A binder for this site on pantetheine-phosphate adenylyltransferase from Mycoplasmoides has to cover hydrophobic side chains on two helices and their neighboring loops while accommodating nearby charges of both signs. The binder here is a nanobody (VHH). All structures and binding effects are computed, not measured, and may be mistaken.

Target sequence: MKTKKALFAGTFEIFHSGHVDVLLQAAGLFDFVYVAVSYNPYKTNASPIDERLERAQAKIAELKLTNVAVIKNNGFGVICARLNGCQYLVRGIRNVNDVQHELDLATRNQELEPTIRTVLLVAKNELRHTSSTNILTPKK

Starting nanobody: EVQLVESGGGLVQAGESLRLSCAASGSTFGIKYFGWYRQPPGKQREGVAAIVNDGTTNYAESVKGRFAISKANAKNTVYLQMNSLRPEDTAVYYCKVVQNRKEYWGQGTQVTVSS

Co-folded model of the target and the binder:
């Protein structure tokens, strides 16, 4: 009976096909999904957050998703999720290197918001090579 | 265990300001952020603002630009400055922390905004 809401956070400089795959999965699993466009201070060439938000909104409209909204996030995704009444964080995984990173992140998020559960969605095989290294800061 | 006490609520007119306080006492070890939430009449509790120990803030869209969360130099008191208040801001306001993977809430303070 309770509405299941999830938050899918990222920088989303380009809302590429890997992000679309994860979003479509989440929109089918949850009653509502927030796409949270996050400020990323480590990307000095990142487009303004409002432009990234507009591009994400346009993509969602193109996909005809009626249970998705785009919001801004200026902090931890898990806190943003809690403030917006979500019970879930959604993350995509493509390979074993993603798993270690996502386990570390989920552990840290649980310390901040123990009521928020991370859901890992497996990307389509052909999309698993759209790497976070091409979009985010280099791997530590 | 931590104990939270909110104060500063009251009855004000639309357009006015209020400043809420949340005082944390008892054991505060391990608290990494404070959150403000509110429960409007007949609605579910909803998020308002949060401040992390490093000063990072996050706001609900409905209050962004009007409300400001801050933390006192004493580090165990958090404030919510509420400007340009509207009748839809009427709610019981709660402070929240997480400690040892458990949520702790204050008793709440009533804010009523009349037109």
């Amino acid at each position: 009976m309770k509405t299941k809401k999830a938050l899918f956070a990222g920088t989303f400089e380009i809302f590429h096909s890997g992000h679309v795959d994860v979003l479509l999965q989440a929109a089918g699993l949850f009653d509502f999904v927030y796409v949270a466009v996050s400020y990323n201070p480590y990307k000095t060439n990142a487009s303004p957050i409002d432009e990234r938000l507009e591009r994400a909104q346009a993509k969602i409209a193109e996909l005809k998703l009626t249970n998705v909204a785009v919001i801004k996030n200026n902090g931890f995704g898990v806190i943003c999720a809690r403030l917006n009444g979500c019970q879930y964080l959604v993350r995509g995984i493509r390979n074993v290197n993603d798993v270690q990173h996502e386990l570390d992140l989920a552990t840290r998020n649980q310390e901040l918001e123990p009521t928020i559960r991370t859901v890992l969605l497996v990307a389509k095989n052909e999309l698993r090579h759209t790497s976070s290294t091409n979009i985010l800061t280099p791997k530590k | 265990e931590v104990q939270l006490v909110e104060s500063g609520g009251g009855l004000v007119q639309a357009g006015e300001s209020l400043r809420l306080s949340c005082a944390a006492s008892g054991s505060t070890f391990g608290i990494k952020y404070f959150g403000w939430y509110r429960q409007p009449p007949g609605k579910q509790r909803e998020g308002v603002a949060a401040i992390v120990n490093d000063g990072t803030t996050n706001y609900a869209e409905s209050v962004k630009g009007r409300f400001a969360i801050s933390k006192a130099n004493a580090k165990n008191t958090v404030y919510l400055q509420m400007n340009s208040l509207r009748p839809e801001d009427t709610a019981v306001y709660y402070c929240k922390v997480v400690q040892n993977r458990k949520e702790y809430w204050g008793q709440g303070t009533q804010v009523t905004v009349s037109s």

Residues are numbered sequentially along each chain, not by an antibody scheme. Each candidate makes one mutation in the parent sequence, meaning the best design so far, and is compared with it.

## Candidate 1: V52I

V52I enlarges a CDR2 valine that packs against target F76. The mutation is expected to weaken binding. Isoleucine keeps the F76 contact and gains no other, so the extra carbon may simply fit less well. The parent retains valine.

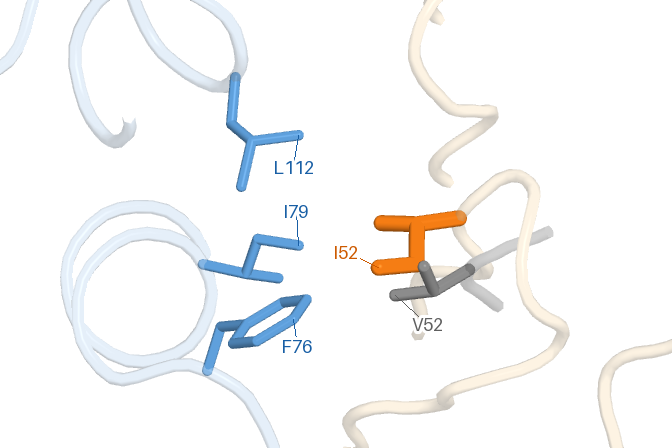
V52I near target F76, I79 and L112, with the old side chain gray, the new one orange and target residues blue. In every panel, a dashed line is a polar contact in that particular model; some don't hold up in repeat predictions, and the text doesn't count them.

## Candidate 2: Y33K

Y33K replaces a CDR1 tyrosine that lies against target I79, L112 and E113 and hydrogen-bonds to E113. Predicted affinity is far lower than the parent's. No reliable bound arrangement emerges. Although lysine could in principle pair with E113, its charge probably sits poorly beside the two hydrophobic residues.

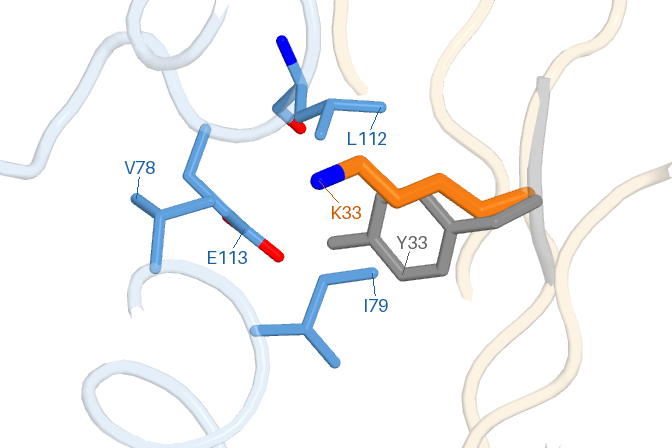
Y33K overlaid on the parent's pose, near target I79, L112 and E113.

## Candidate 3: N58G

N58G removes a CDR2 side chain that hydrogen-bonds to target N73. The prediction is that it greatly weakens binding. Glycine only grazes target L83, and framework residues Y37 and G47 lose their packing and backbone hydrogen bond, respectively, with that leucine. The asparagine may therefore help seat the neighboring framework as well.

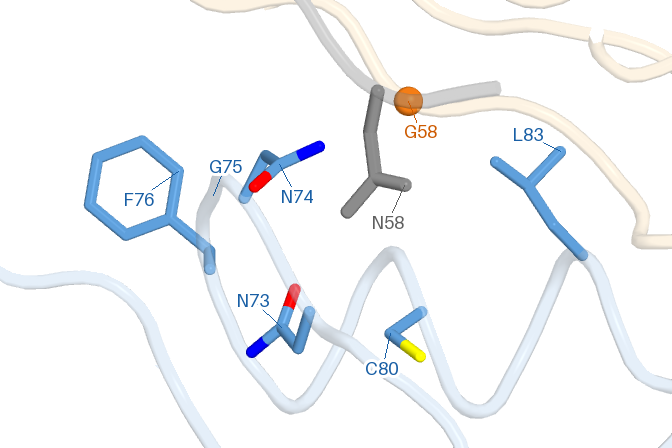
N58G with target N73, G75, F76 and L83.

## Candidate 4: E103H

E103H alters a CDR3 glutamate that forms a salt bridge with target R82 and lies near the like-charged target E113. As modelled, the variant binds far worse, and its placement on the target is uncertain. Histidine is mostly neutral, so losing the charge pair probably outweighs any relief of repulsion.

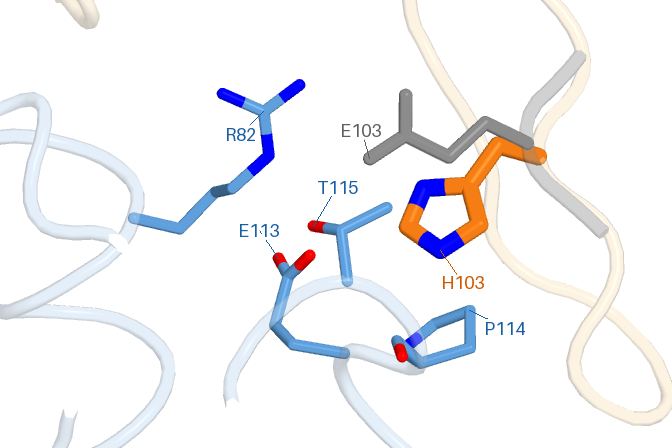
E103H overlaid on the parent's pose, near target R82 and E113.

## Candidate 5: V52T

V52T swaps a hydroxyl for one methyl of the valine that touches target F76. Predicted affinity rises relative to the parent. Threonine still packs on F76, while binder A50 gains contact with target L83 and binder G47 loses its backbone hydrogen bond there. Keeping valine's size and branching may preserve the fit, but the contacts do not explain the gain. V52T enters the parent sequence.

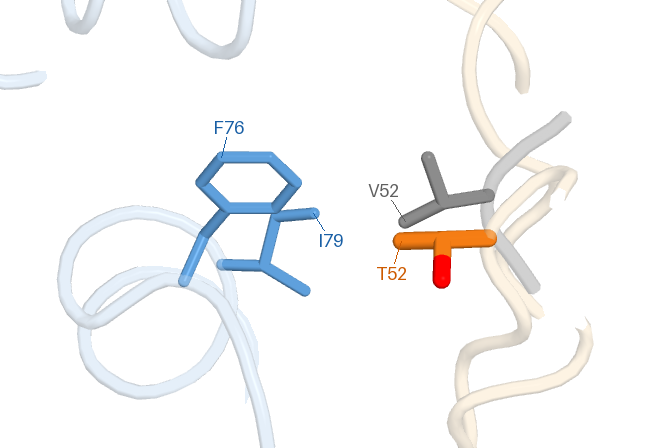
V52T beside target F76 and I79.

## Candidate 6: E103W

E103W puts a large aromatic side chain in place of the glutamate paired with target R82. This binder is predicted to hold the target much more loosely, and no dependable pose is found. Tryptophan can stack against arginine, but that apparently cannot replace the salt bridge.

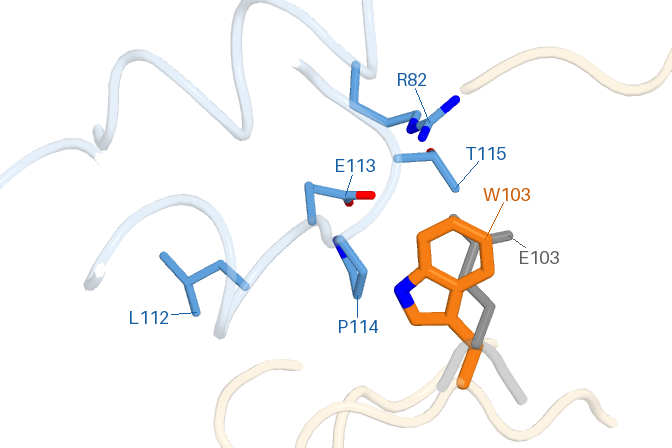
E103W with target R82, E113, P114 and T115.

## Candidate 7: A50F

A50F enlarges a CDR2 alanine that rests against target L83. It is expected to leave binding about as it is. The ring reaches target I79 and R82 as well as L83. Binder Y33 adds packing on target F76 and a hydrogen bond to the target L112 backbone, and binder N58 meets I79. The added contact brings no clear benefit, perhaps because fitting the ring has its own cost, and alanine stays.

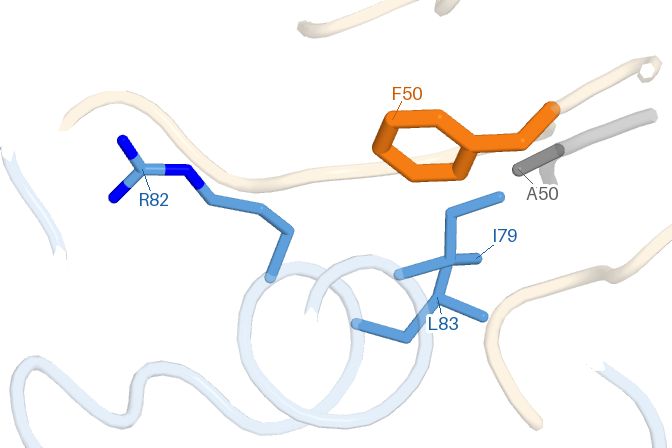
A50F with target I79, R82 and L83.

## Candidate 8: T57N

T57N changes a CDR2 residue whose backbone hydrogen-bonds to target N74. The variant's computed affinity is much the same as the parent's. Asparagine makes the same bond, which presumably depends little on the side chain. Threonine is retained.

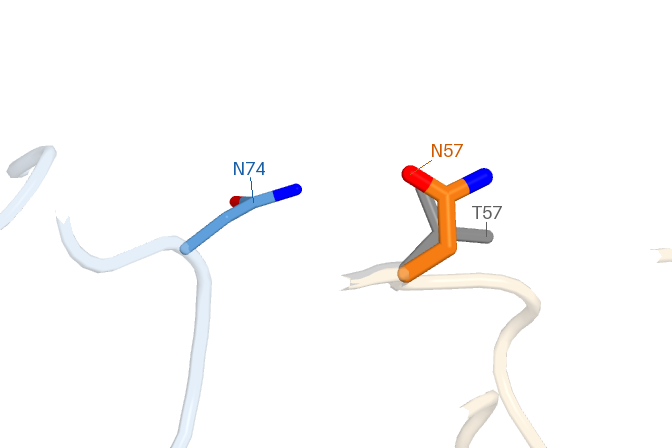
T57N beside target N74.

## Candidate 9: E103S

E103S substitutes a small, neutral, polar residue for the glutamate that pairs with target R82. The modelling suggests that it sharply weakens binding. Serine makes no lasting target contact. Binder K32, A50 and V98 lose packing on target L112, L83 and P114, respectively, while CDR2 gains contact with target G75 and F76. Since a small replacement also fares badly, bulk alone is unlikely to explain the losses at this position.

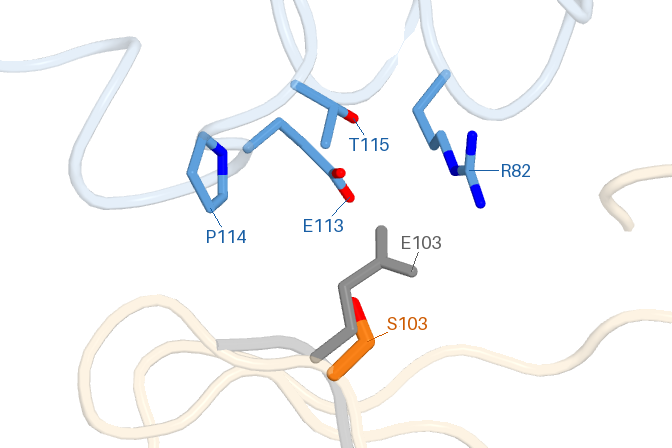
E103S with target R82, E113, P114 and T115.

## Candidate 10: E103L

E103L replaces the same R82-paired glutamate with a hydrocarbon side chain of similar size. The variant is predicted to bind far worse. Leucine finds no stable partner, binder K32 and A50 again lose their packing, and CDR2 again gains contact around target F76. Every replacement tried here lacks the negative charge, which points to the carboxylate as the feature that matters.

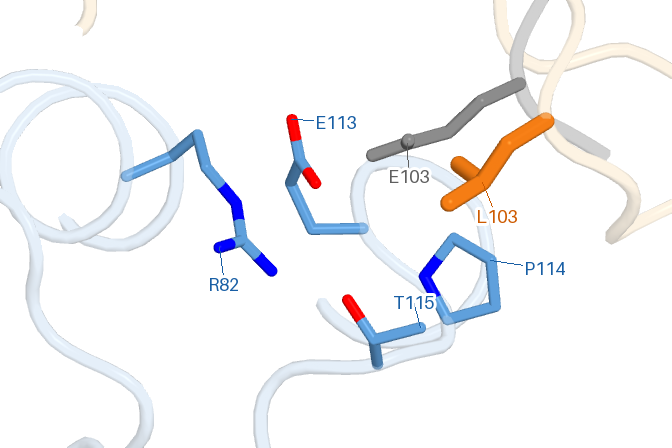
E103L with target R82, E113, P114 and T115.

## Candidate 11: Y33K

Y33K is now made in the parent carrying V52T, where the tyrosine still contacts target I79, L112 and E113. Predicted affinity falls steeply. Once more the complex has no trustworthy pose, consistent with a charged group being unwelcome on this largely hydrophobic patch in either background.

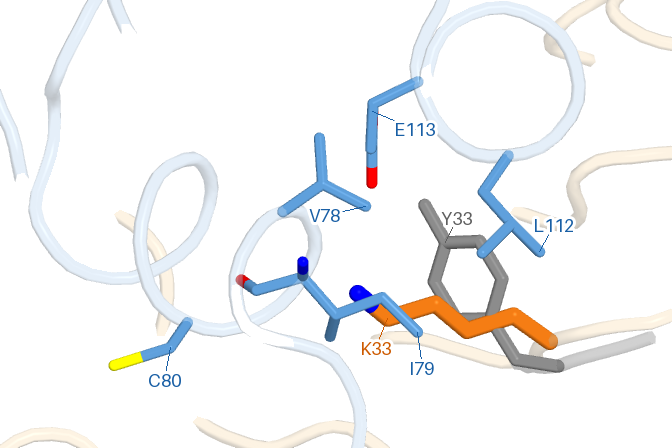
Y33K overlaid on the parent's pose, near target I79, C80, L112 and E113.

## Candidate 12: R101K

R101K changes a CDR3 arginine that forms a salt bridge with target E111 in the starting design, but in the present parent only brushes T107, Q110, E111 and P114. In the prediction, this variant binds about as tightly as the parent. Lysine keeps the charge and lightly touches E111 and P114, so there is probably little to gain or lose. Arginine stays.

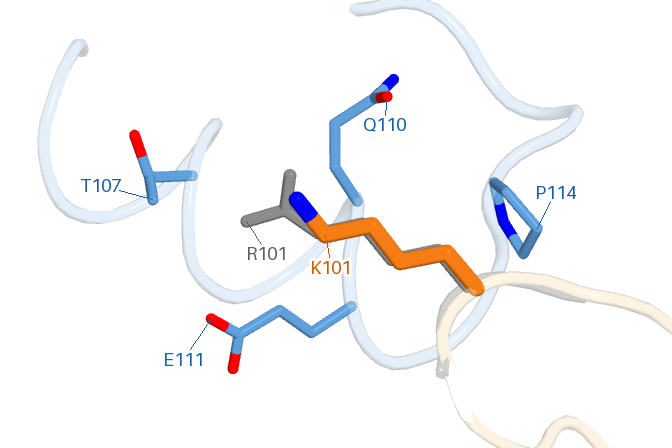
R101K with target T107, Q110, E111 and P114.

## Candidate 13: R101L

R101L removes the charge from that same lightly engaged position near target Q110 and E111. It is expected to leave binding essentially unchanged. Leucine packs against both residues, suggesting that a positive charge is dispensable here in this parent. The mutation is not carried forward.

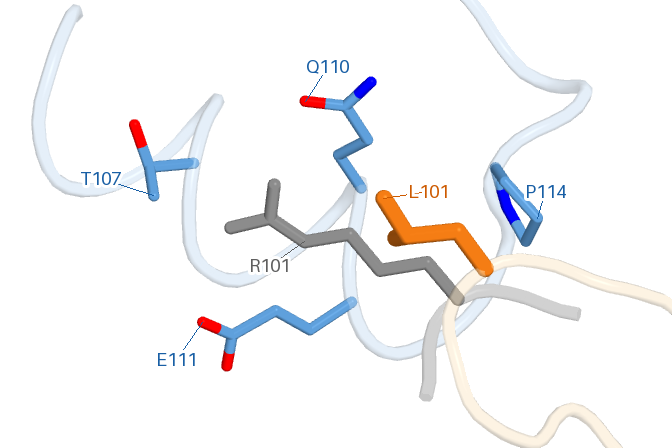
R101L with target T107, Q110, E111 and P114.

## Candidate 14: K96T

K96T replaces a CDR3 lysine that forms a salt bridge with target E113 and sits near the positive target R82. The variant's modelled affinity is far below the parent's. Threonine makes no persistent contact. Binder K32 and V98 lose packing on target L112, and binder Y33 on E113, although CDR2 gains some around target G75 and F76. Binder K96 and E103 seem to act as a complementary pair facing the target's E113 and R82.

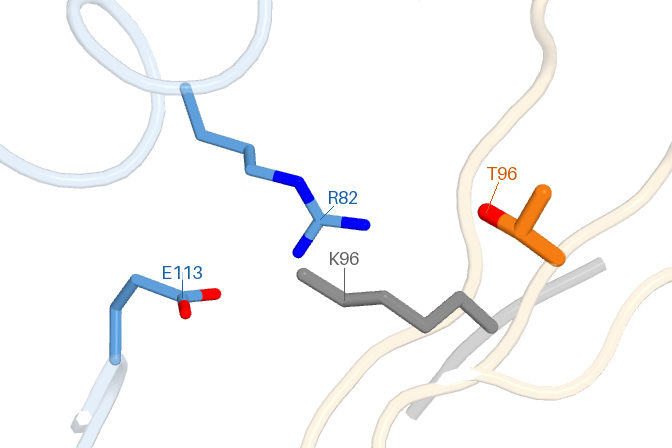
K96T with target R82 and E113.

## Candidate 15: Y33W

Y33W enlarges the aromatic residue that covers target I79, L112 and E113. The prediction is that it weakens binding substantially. Tryptophan packs on I79 and L112 and hydrogen-bonds to the L112 backbone, but gives up both the packing and the hydrogen bond with E113. The larger ring may be too bulky to settle against that residue.

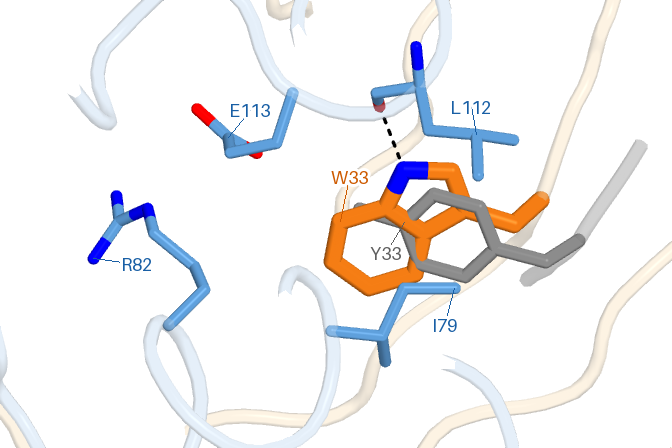
Y33W with target I79, R82, L112 and E113.

## Candidate 16: Y33L

Y33L exchanges the same tyrosine, with its packing on target I79, L112 and E113 and its hydrogen bond to E113, for a smaller aliphatic residue. As modelled, the variant binds better. Leucine packs on I79 and E113 without that bond. Binder G47 regains its backbone hydrogen bond with target L83, and binder T56 and N58 pack on target F76 and G75, respectively, while binder K32 and A50 lose packing. A compact, uncharged side chain plausibly lets the surfaces seat better. Y33L joins V52T in the parent sequence.

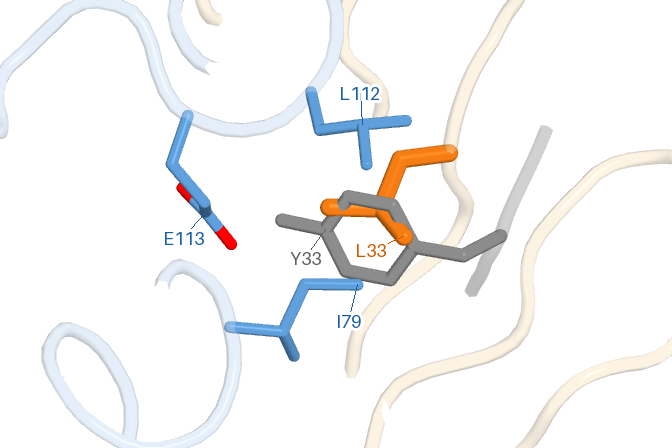
Y33L with target I79, L112 and E113.

## Candidate 17: K32F

K32F replaces a CDR1 lysine that now makes only glancing contact with target E111 and L112. Predicted affinity falls relative to the parent. Phenylalanine touches the same residues just as lightly, so the contacts do not explain the decline, though a lost long-range attraction to E111 could contribute. Lysine stays.

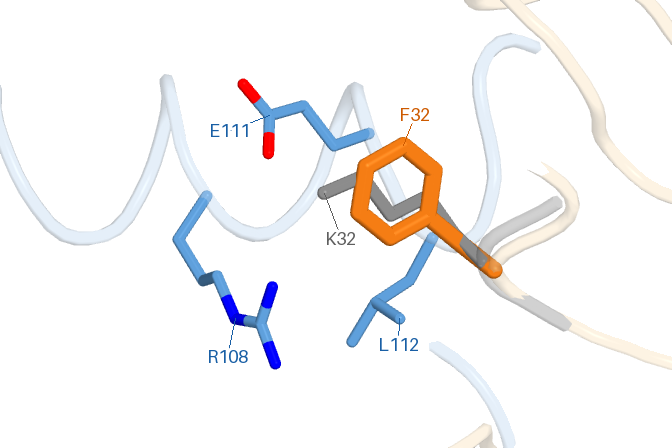
K32F with target R108, E111 and L112.

## Candidate 18: T52G

T52G removes the side chain that packs on target F76. This variant is predicted to bind much more loosely. Glycine has no consistent target contact, binder Y37 and G47 lose their hold on target L83, and binder R101 no longer packs on target E111. New packing by binder K32 on E111 and T56 on target G75 does not compensate. Given the isoleucine result, position 52 appears to need a side chain, but a small one.

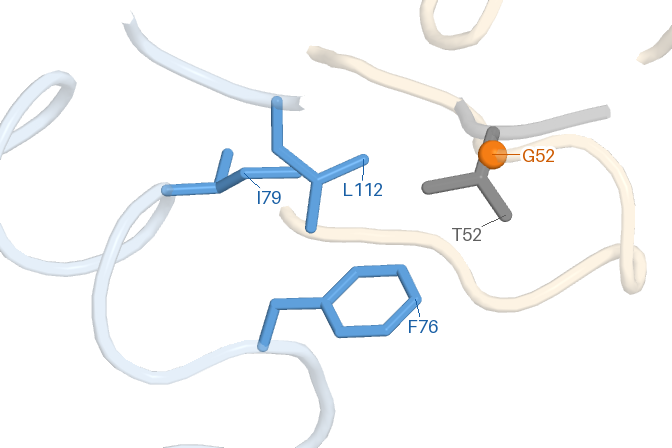
T52G with target F76, I79 and L112.

## Final design and site preferences

The best design overall is candidate 16, carrying V52T and Y33L. It is predicted to bind better than the starting nanobody, with a confidently modelled interface.

Final sequence: EVQLVESGGGLVQAGESLRLSCAASGSTFGIKLFGWYRQPPGKQREGVAAITNDGTTNYAESVKGRFAISKANAKNTVYLQMNSLRPEDTAVYYCKVVQNRKEYWGQGTQVTVSS

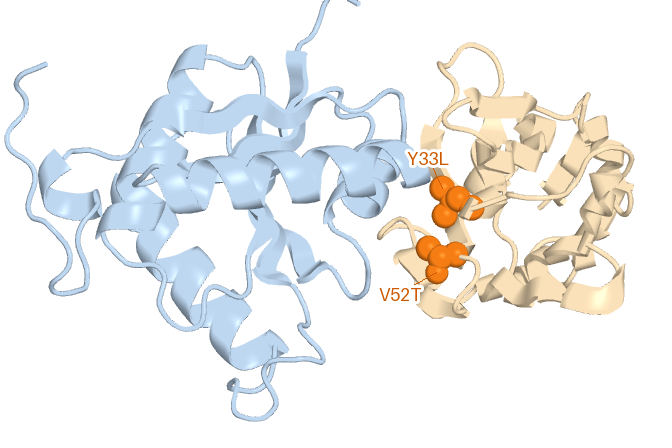
The final complex, with the target pale blue, the binder pale orange and the side chains changed by Y33L and V52T as orange spheres.

The predictions favor matched charges in CDR3: glutamate at 103 facing target R82, and lysine at 96 facing target E113. They also favor a medium-sized hydrophobic residue at 33 against target I79 and E113, a small branched residue at 52 against target F76, and asparagine at 58, which hydrogen-bonds to target N73 and the F76 backbone. Binder Y37 and G47 on target L83, T56 on F76, and V98 on target L112 and P114 add to the modelled interface but are untested by mutation.

Positions 50, 57 and 101 tolerate the replacements tried, with no predicted gain, although R101 does form a salt bridge with target E111 in the final model. The predictions disfavor removing the charge at 96 or 103, lysine or tryptophan at 33, isoleucine at 52, glycine at 52 or 58, and phenylalanine at 32. Overall, they favor preserving the charge pairs at R82 and E113 and covering the adjacent hydrophobic surface with side chains of modest size.